The target was UPF0301 protein SU32_09705 from Hyphomicrobiales.

Target sequence: MSIYGVDTLVNDKDVESGQFEGKFLLAMPTLETSLFDRSIIYICAHSHDGAMGFQVNKSSDMTIKELIGKTDIAQDTRFVAKNSAAVSNFVRNGGPVDEHRGFVLHSGDYHSDTTIPISENVYLTSNIEILRSIMNGTGPSRVVVSLGYAGWGPGQLEQEVADNAWLTLDADPEVIFDQRHEGKYERMLVAMGITPAHFIAEAGSA

Starting minibinder sequence: SRLEELARLFSKLDRKGKKMGFPEFKKYAIRKLKEYPDELGELVKKAEKIDDPKEFAKALRKQGLRTFLKTLQQ

Predicted complex (target, then binder):
């Protein structure tokens, strides 16, 4: 259905890939009882086939050092000589899909065979060897290590946004890489000019 | 799998694109994409027409992300 002009869908690829890629989703209060209560999700891929993203403000109880200790990397004696501050940061809970699968969001100063550019300033790597580089101090200068991801099927994210489950906004990489995961949701509301307590009280009815 | 192979191709192309001048990189990239005519033929047709280096890289990045998402949905 065309509203105006010759064709509003001249390029299906641009429609499929452009709508929510590179944006944050901010969970509305209607998600309070869900796994996504007060979540900020960075959407890295979006098409008519679905979407993928990572929570950037939820943490696990495990440090990156502890995660490395559960891998074959811990058995390699060559890594013991480094003192990397990054390994003391907590592993993030990226979302409920494949909760045992690791993903690293990072700056563009690291590449491997599995490294995928999301934007000019944000890359995604899922190969375990990046953890060796992080531990050795030769990894990317900015990292977020996550387990699991958030996934949407065809049309699902679009419908959830239309149902006011999410606020959408452009993603600032500085928010992604800010290691202060606690309070990030509230800080984002304040930066948008929203009083957090007022937001919860006003958005509670649908 | 074939999807995983394609995802690795796009990762390699991104890395190569940072190391090569654009006319040379475009020729290299098109040659590699043509090795998968059934999967990437549409991309090849569009990419051959792109002369701006940033738009060319963006087209490869978008297809790489779509391919990667599909590997997770298998």
């Amino acid at each position: 259905m065309s509203i105006y002009g010759v064709d509003t869908l001249v390029n299906d690829k641009d429609v499929e890939s452009g709508q929510f890629e590179g944006k944050f989703l901010l969970a509305m209060p209607t998600l309070e009882t869900s796994l996504f209560d007060r979540s900020i999700i960075y959407i890295c891929a979006h098409s008519h086939d679905g979407a993928m993203g990572f929570q950037v403000n939820k943490s696990s109880d495990m440090t990156i050092k502890e995660l490395i200790g559960k891998t074959d990397i811990a058995q390699d004696t060559r890594f013991v000589a480094k003192n990397s501050a990054a390994v003391s940061n907590f592993v993030r809970n990226g979302g409920p899909v494949d909760e045992h699968r690791g993903f690293v969001l990072h700056s563009g100063d690291y590449h491997s065979d599995t490294t995928i550019p999301i934007s000019e300033n944000v890359y995604l790597t899922s190969n375990i060897e990046i953890l060796r580089s992080i531990m050795n101090g030769t990894g990317p200068s900015r990292v977020v290590v996550s387990l699991g991801y958030a996934g949407w099927g065809p049309g699902q994210l679009e419908q959830e946004v239309a149902d006011n489950a999410w606020l959408t906004l452009d993603a600032d990489p500085e928010v992604i890489f800010d290691q202060r995961h606690e309070g990030k949701y509230e800080r984002m509301l304040v930066a948008m000019g929203i009083t957090p307590a007022h937001f919860i009280a006003e958005a509670g009815s649908a | 799998s074939r999807l995983e192979e394609l995802a690795r191709l796009f990762s390699k192309l991104d890395r190569k694109g940072k190391k090569m001048g654009f006319p040379e990189f475009k020729k290299y990239a098109i040659r590699k994409l043509k090795e998968y005519p059934d999967e990437l033929g549409e991309l090849v047709k569009k990419a051959e027409k792109i002369d701006d280096p940033k738009e060319f890289a963006k087209a490869l990045r978008k297809q790489g992300l779509r391919t990667f998402l599909k590997t997770l949905q298998q």

All structures were computed rather than measured, so every effect on binding described here is a prediction.

For the first candidate, binder Lys62 to Arg, computed binding to the target was essentially unaltered. In helix 4, the lysine had made no stable contact, whereas the arginine formed a salt bridge with target Glu21, and binder Arg8 also came to rest against target Asp113. The new charge pair may have gained little more than it cost in lost hydration. The replacement was not kept.

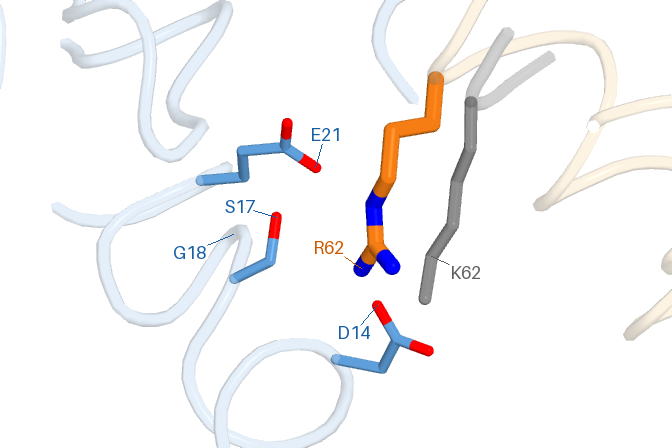
Binder Lys62 to Arg near target Gly18 and Glu21, with the old side chain in gray, the new one in orange and target residues in blue. These views use one predicted model apiece and draw its polar contacts as dashes; the description keeps to bonds found in a majority of the models.

Lys18 to Tyr, in helix 1, was examined next and was predicted to reduce binding. The lysine had lain against target His111 and hydrogen-bonded to both His111 and Tyr123. The tyrosine held no lasting contact, which suggested that a rigid ring could not reach the polar partners available to a long, flexible side chain. Lys18 was retained.

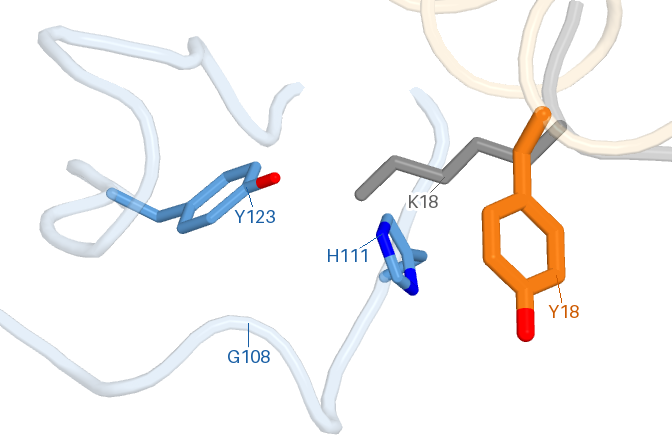
Binder Lys18 to Tyr, with target Gly108, His111 and Tyr123.

With Glu42 to Asp and Arg61 to Met, predicted binding went down. In helix 4, Arg61 had stretched along target Pro117, Ile118 and Ser119, but methionine reached only Pro117, and binder Phe68 lost contact with target Phe103. In helix 3, Glu42 had only grazed target Lys13, and aspartate had no stable partner. Position 61 seemed the likelier cause, although the replacements were not separated. Both were discarded.

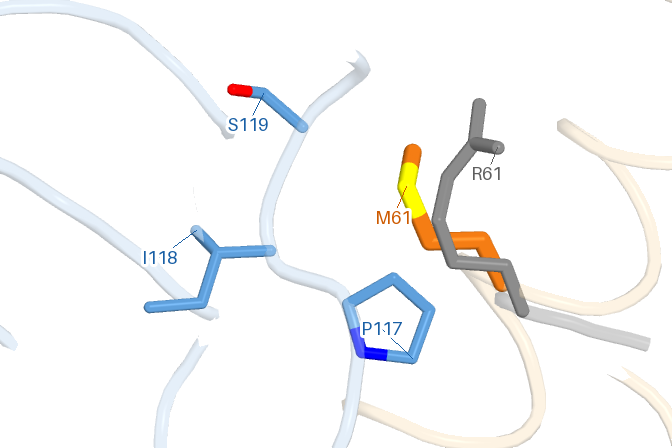
Binder Arg61 to Met, with target Pro117, Ile118 and Ser119.

The computed result for Leu65 to Ala, in helix 4, was much tighter binding. Leucine had pressed against target Ile116 and Ile118, while alanine sat against target Ala45. Nearby, binder Arg66 gained a salt bridge with target Glu21 and a hydrogen bond to the backbone of target His46, and binder Lys62 also met Glu21. Packing was lost between binder Lys18 and target His111, and between binder Arg61 and target Ile118. The leucine had probably acted as a wedge despite its hydrophobic partners, and a smaller side chain let the helix settle. This candidate became the best design so far.

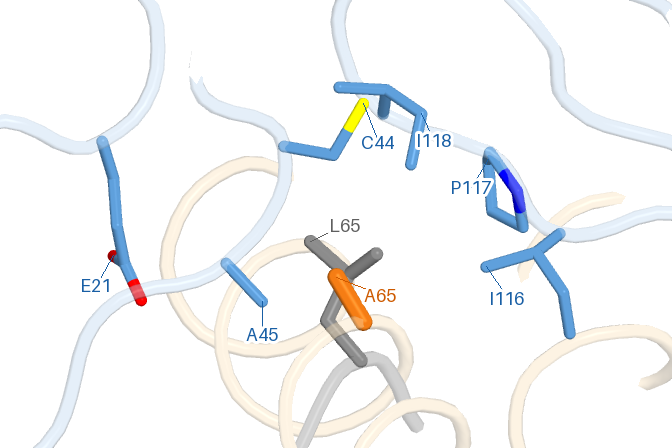
Binder Leu65 to Ala, with target Glu21, Ala45, Ile116 and Ile118.

Phe68 to Trp was evaluated on that design and was predicted to reduce binding sharply. Both helix 4 side chains contacted the same hydrophobic patch of target Met52, Phe103, Ile116 and Leu124, so the contacts did not explain the loss. The larger indole may have fitted the available space poorly. Phe68 stayed.

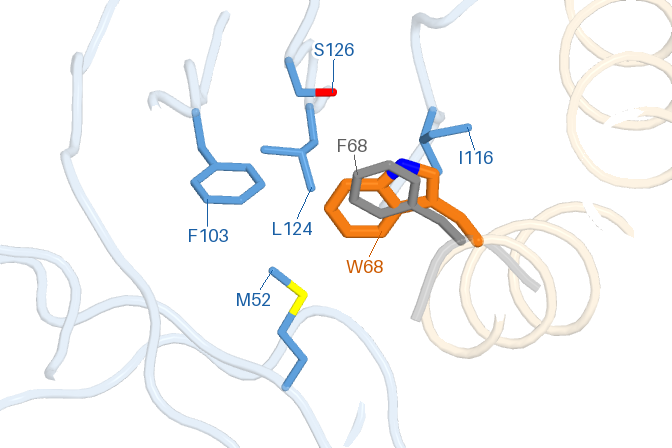
Binder Phe68 to Trp, with target Met52, Phe103, Ile116 and Leu124.

For Arg8 to Trp with Lys18 to His, both in helix 1, modelled binding fell steeply. Arg8 had only brushed target Asp113 and Thr114, and Lys18 had hydrogen-bonded to target Tyr123. The candidate could not be placed reliably on the target, leaving its contacts unknown and the share of each replacement unresolved. Neither was carried forward.

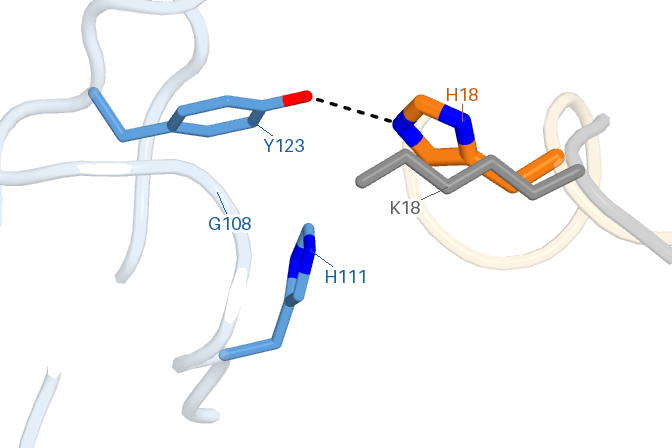
Binder Lys18 to His, with target Gly108, His111 and Tyr123.

Computation for Asp14 to Val with Leu69 to Met gave tighter binding. In helix 1, valine kept the contact with target Pro117, plausibly suiting that nonpolar ring better than a carboxylate had. In helix 4, methionine retained the leucine's contacts with target Ala45, Ala51 and Met52 and extended to Asp49 and Gly50. Binder Lys70 gained packing against target Asp49, while binder Ala65 lost its contact with target Ala45. Either replacement could have supplied the gain, and both entered the best design so far.

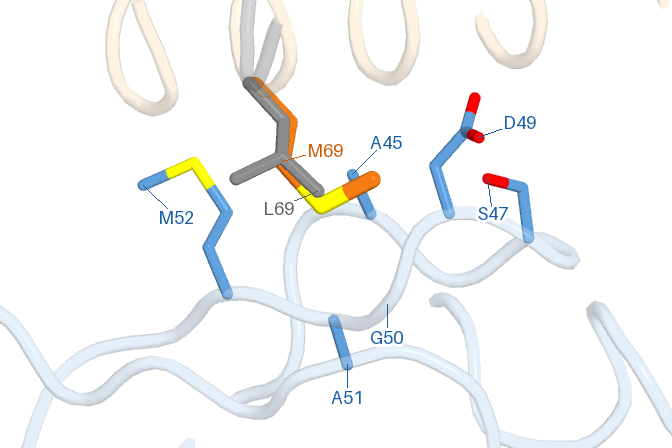
Binder Leu69 to Met, with target Ala45, Asp49, Gly50, Ala51 and Met52.

Gly17 to Arg, in helix 1, was predicted to do little to binding. Neither residue engaged the target steadily. Elsewhere, binder Ser11 and Arg15 gained polar contacts with target Asp113, binder Lys18 exchanged its hydrogen bond to target Tyr123 for contact with His111, and binder Phe68 and Leu72 lost target Met52. These shifts apparently had little net effect, and Gly17 was retained.

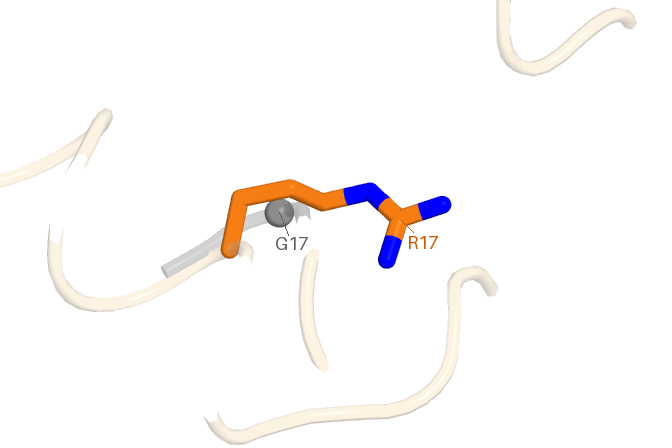
Binder Gly17 to Arg, with no target residue near enough to be drawn.

With Ser11 to Phe and Phe68 to Ile, predicted binding dropped greatly. The binder adopted a different orientation on the target. Ser11, in helix 1, had hydrogen-bonded to the backbone of target Thr115, whereas the phenylalanine lay on target Pro117, Ile118 and Ser119. Isoleucine at position 68 kept target Ile116 but traded Met52, Phe103 and Leu124 for Ala45 and Ile118. Replacing a small polar residue with a bulky one, removing the ring from the hydrophobic patch, or both could have undone the earlier arrangement. The candidate was set aside.

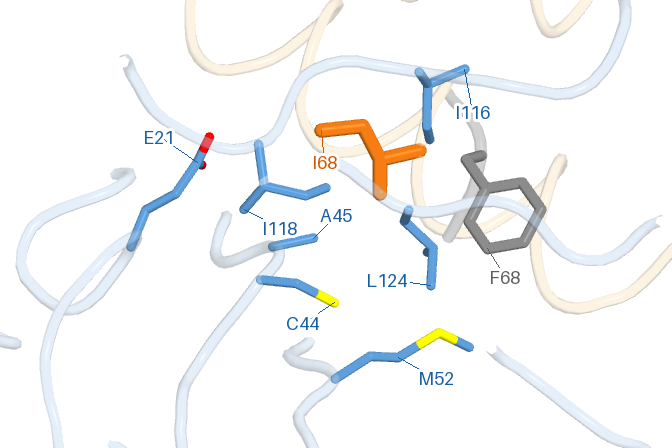
Binder Phe68 to Ile, with target Ala45, Met52, Ile116, Ile118 and Leu124.

Computed binding for Ser11 to Ala with Met69 to Phe was about the same as for the best design so far. Alanine lacked the serine's hydrogen bond and only skimmed target Thr115, Ile116 and Pro117. Phenylalanine kept target Gly50, Ala51 and Met52 but not Ala45 or Asp49. Binder Gln73 also lost its hydrogen bond to the backbone of target Asp49, and binder Phe68 and Leu72 lost target Met52. The contacts did not show why these losses cost so little. Neither replacement was adopted.

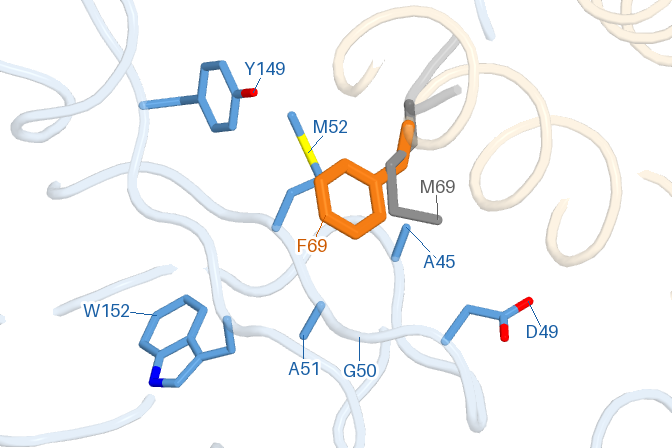
Binder Met69 to Phe, with target Ala45, Asp49, Gly50, Ala51 and Met52.

Ala7 to Val and Arg15 to Ser, both in helix 1, were assessed together and were predicted to enhance binding. Their own contacts changed little: position 7 remained at the fringe of target Ile116, now also grazing Thr114, and position 15 still met target His111. Binder Ser11, however, gained packing against target Asp113 and Thr114 and a hydrogen bond to the Asp113 backbone. A closer fit of helix 1 to this loop may have outweighed the losses, namely the hydrogen bond from binder Lys18 to target Tyr123 and the contacts of binder Phe68 and Leu72 with target Met52. The pair, whose effects were not separated, was carried into the best design so far.

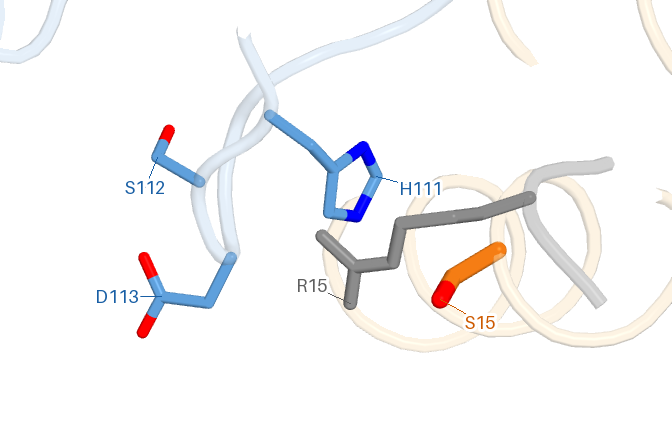
Binder Arg15 to Ser, with target His111, Ser112 and Asp113.

For Ser15 to Thr with Ala65 to Leu, expected binding was far lower. Threonine hydrogen-bonded to target His111, which serine had simply rested against. Leucine contacted target Ile116 and Ile118 in place of Ala45, and the binder shifted. Although binder Val7 and Arg61 gained contacts along that strand, binder Arg66 lost its bonds to target Glu21 and His46, and binder Phe68 lost target Ile116. This largely mirrored the earlier single replacement at position 65 and pointed to the leucine's bulk as the probable cause. Both replacements were rejected.

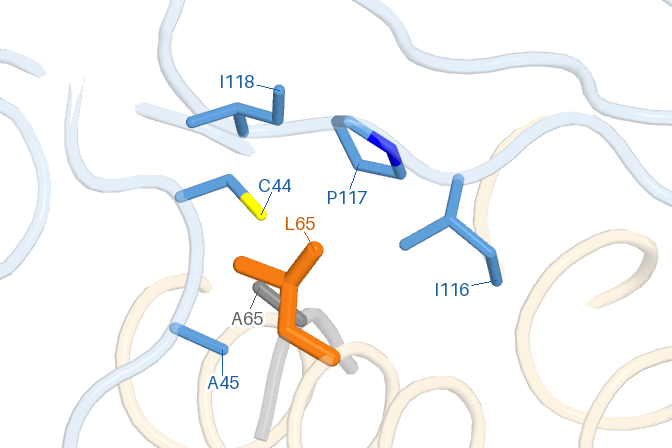
Binder Ala65 to Leu, with target Ala45, Ile116 and Ile118.

The calculation for Arg61 to Met with Gln73 to Phe, both in helix 4, gave weaker binding. Methionine preserved the arginine's contacts with target Pro117 and Ser119. Phenylalanine could not reproduce the glutamine's hydrogen bond to the backbone of target Asp49 and made only glancing contact there and with nearby target residues, including Tyr149 and Trp152. In helix 1, binder Ser11 and Lys18 lost hydrogen bonds to the backbones of target Asp113 and Gly108, respectively. Either replacement might have been responsible, and neither was kept.

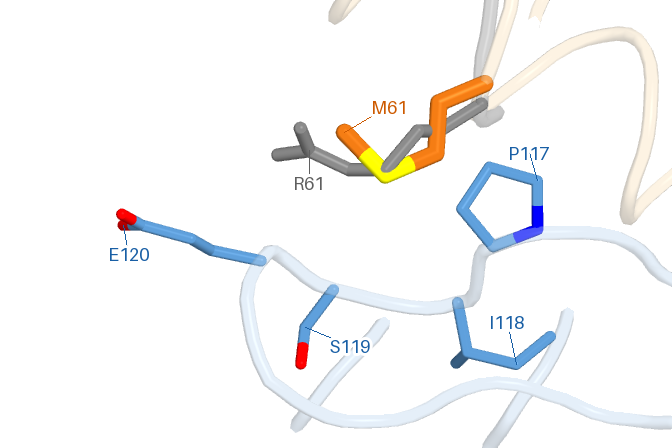
Binder Arg61 to Met, with target Pro117, Ile118, Ser119 and Glu120.

Met69 to Phe was then examined alone and was predicted to leave binding about the same. The ring covered target Ala45, Gly50, Ala51 and Met52, as methionine had, but missed Asp49. Binder Lys70 and Gln73 lost their polar bonds to that aspartate, while binder Leu72 gained contact with target Arg101. This surface appeared to accept either large nonpolar side chain, and Met69 remained.

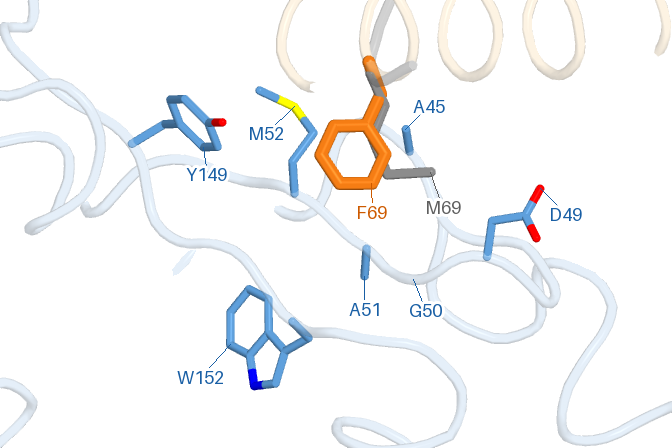
Binder Met69 to Phe, with target Ala45 and the stretch from Asp49 to Met52.

With Arg66 to Met and Phe68 to Met, modelled binding declined. Methionine at position 66 still touched target Ser47 but could form neither the salt bridge with Glu21 nor the hydrogen bond to the His46 backbone, although binder Lys62 took up a salt bridge with Glu21. At position 68, methionine kept target Ile116 and Leu124 and added Met52, but lost Phe103 and Ser126. Both the missing polar bonds and the missing aromatic contact were plausible causes. The best design so far was unchanged.

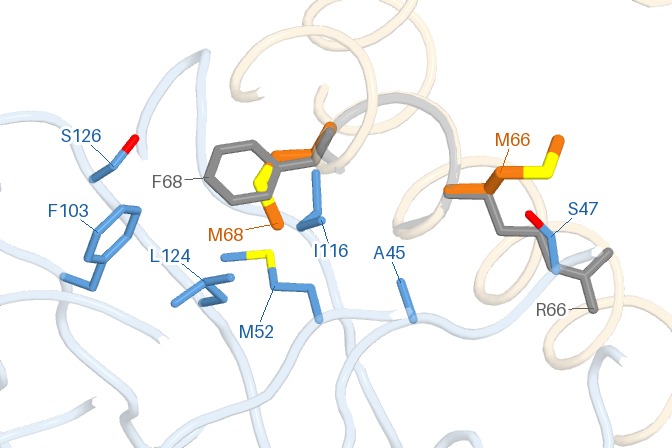
Binder Arg66 to Met and Phe68 to Met, with target Ser47, Met52, Phe103, Ile116 and Leu124.

The computed outcome for Lys62 to Glu with Lys70 to Glu was much weaker binding. Lys62 had lain against target Glu21, and Lys70 had formed a salt bridge with target Asp49. Each replacement put a negative charge on helix 4 beside one of these acidic residues, and binder Met69 and Gln73 also lost their contacts with Asp49. Repulsion was the likely explanation, though its division between the sites was unknown. Both lysines were retained.

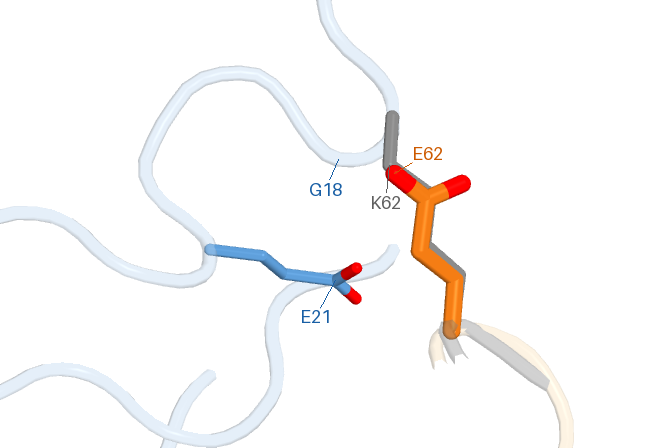
Binder Lys62 to Glu, with target Gly18 and Glu21.

Ser11 to Asn was evaluated with Phe68 to Trp, and the pair was predicted to reduce binding severely. Serine had hydrogen-bonded to target His111 and the backbones of Ser112, Asp113 and Thr115, whereas asparagine kept only the bonds to Asp113 and Thr115. Binder Arg8 and Ser15 also lost their contacts with this loop. Tryptophan stayed on the hydrophobic patch, gaining target Met52 and losing Ser126. Because tryptophan alone had already caused a large predicted loss, the cost of the asparagine remained uncertain. The candidate was dropped.

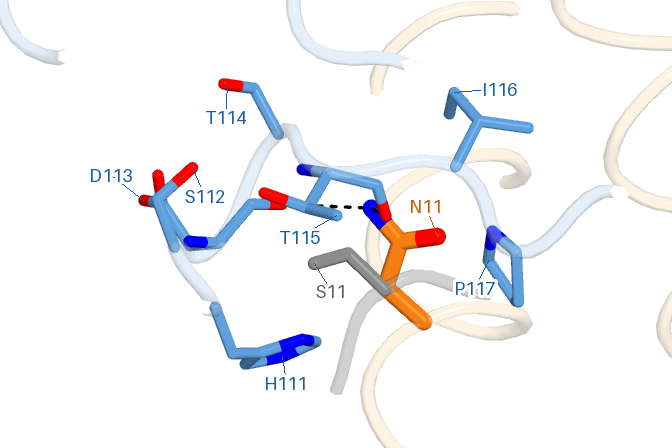
Binder Ser11 to Asn, with target His111, Ser112, Asp113, Thr114 and Thr115.

For Lys70 to Val, predicted binding was down. Valine still touched target Asp49 but could not form the lysine's salt bridge, and binder Arg8 lost contact with target Asp113. This single replacement suggested that a positive charge beside Asp49 was worth more than nonpolar contact alone. Lys70 was kept.

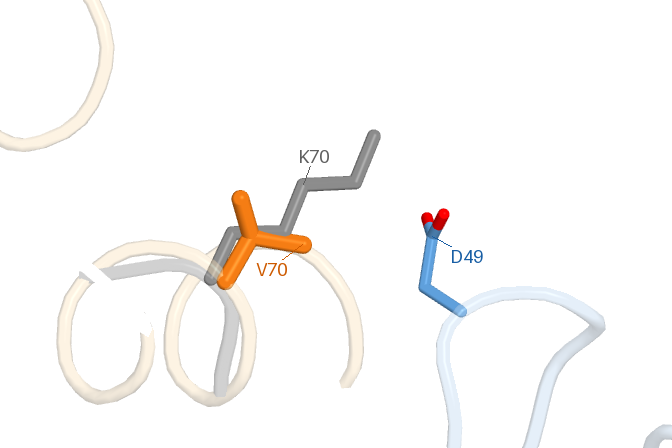
Binder Lys70 to Val, with target Asp49.

The best design overall was the candidate that added Ala7 to Val and Arg15 to Ser to the previously retained Leu65 to Ala, Asp14 to Val and Leu69 to Met. It was predicted to bind far better than the starting design, and its interface was modelled with confidence.

Final minibinder sequence: SRLEELVRLFSKLVSKGKKMGFPEFKKYAIRKLKEYPDELGELVKKAEKIDDPKEFAKALRKQGARTFMKTLQQ

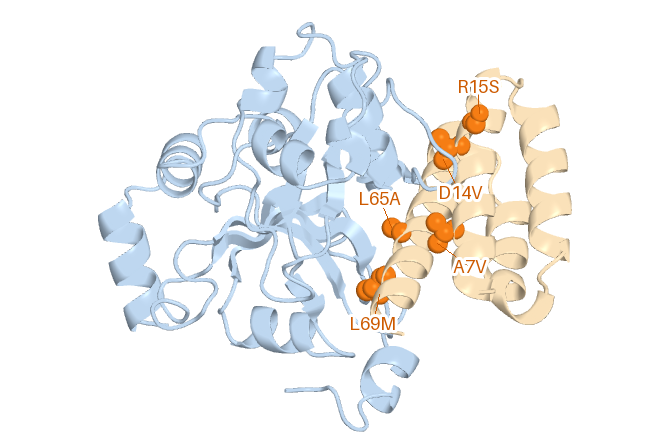
The whole final complex, with the target in pale blue, the binder in pale orange and the side chains that differ from the start as orange spheres.

Taken together, the predictions favored an interface carried by binder helices 4 and 1. On helix 4, they favored a small side chain at position 65, facing target Ala45, and phenylalanine at 68, against target Phe103, Ile116 and Leu124. Methionine and phenylalanine served about equally at 69, and binder Leu72, which was never varied, extended the nonpolar surface to target Tyr149. Around this core, the preferred residues were positive ones at 62 and 66, near target Glu21, and at 70, beside target Asp49. Binder Arg61 and Gln73 also appeared worth keeping, although that evidence came only from paired replacements.

On helix 1, the favored combination was a small residue at 11 and serine at 15 against the target loop from His111 to Thr115, valine at 7 on its edge, valine at 14 against target Pro117, and lysine at 18. Of these, only position 18 was varied alone. The predictions argued against leucine at 65, tryptophan at 68, tyrosine at 18, loss of the positive charge at 70, and acidic residues facing target Glu21 and Asp49. With less certainty, they also disfavored bulk at position 11 and a nonaromatic side chain at 68.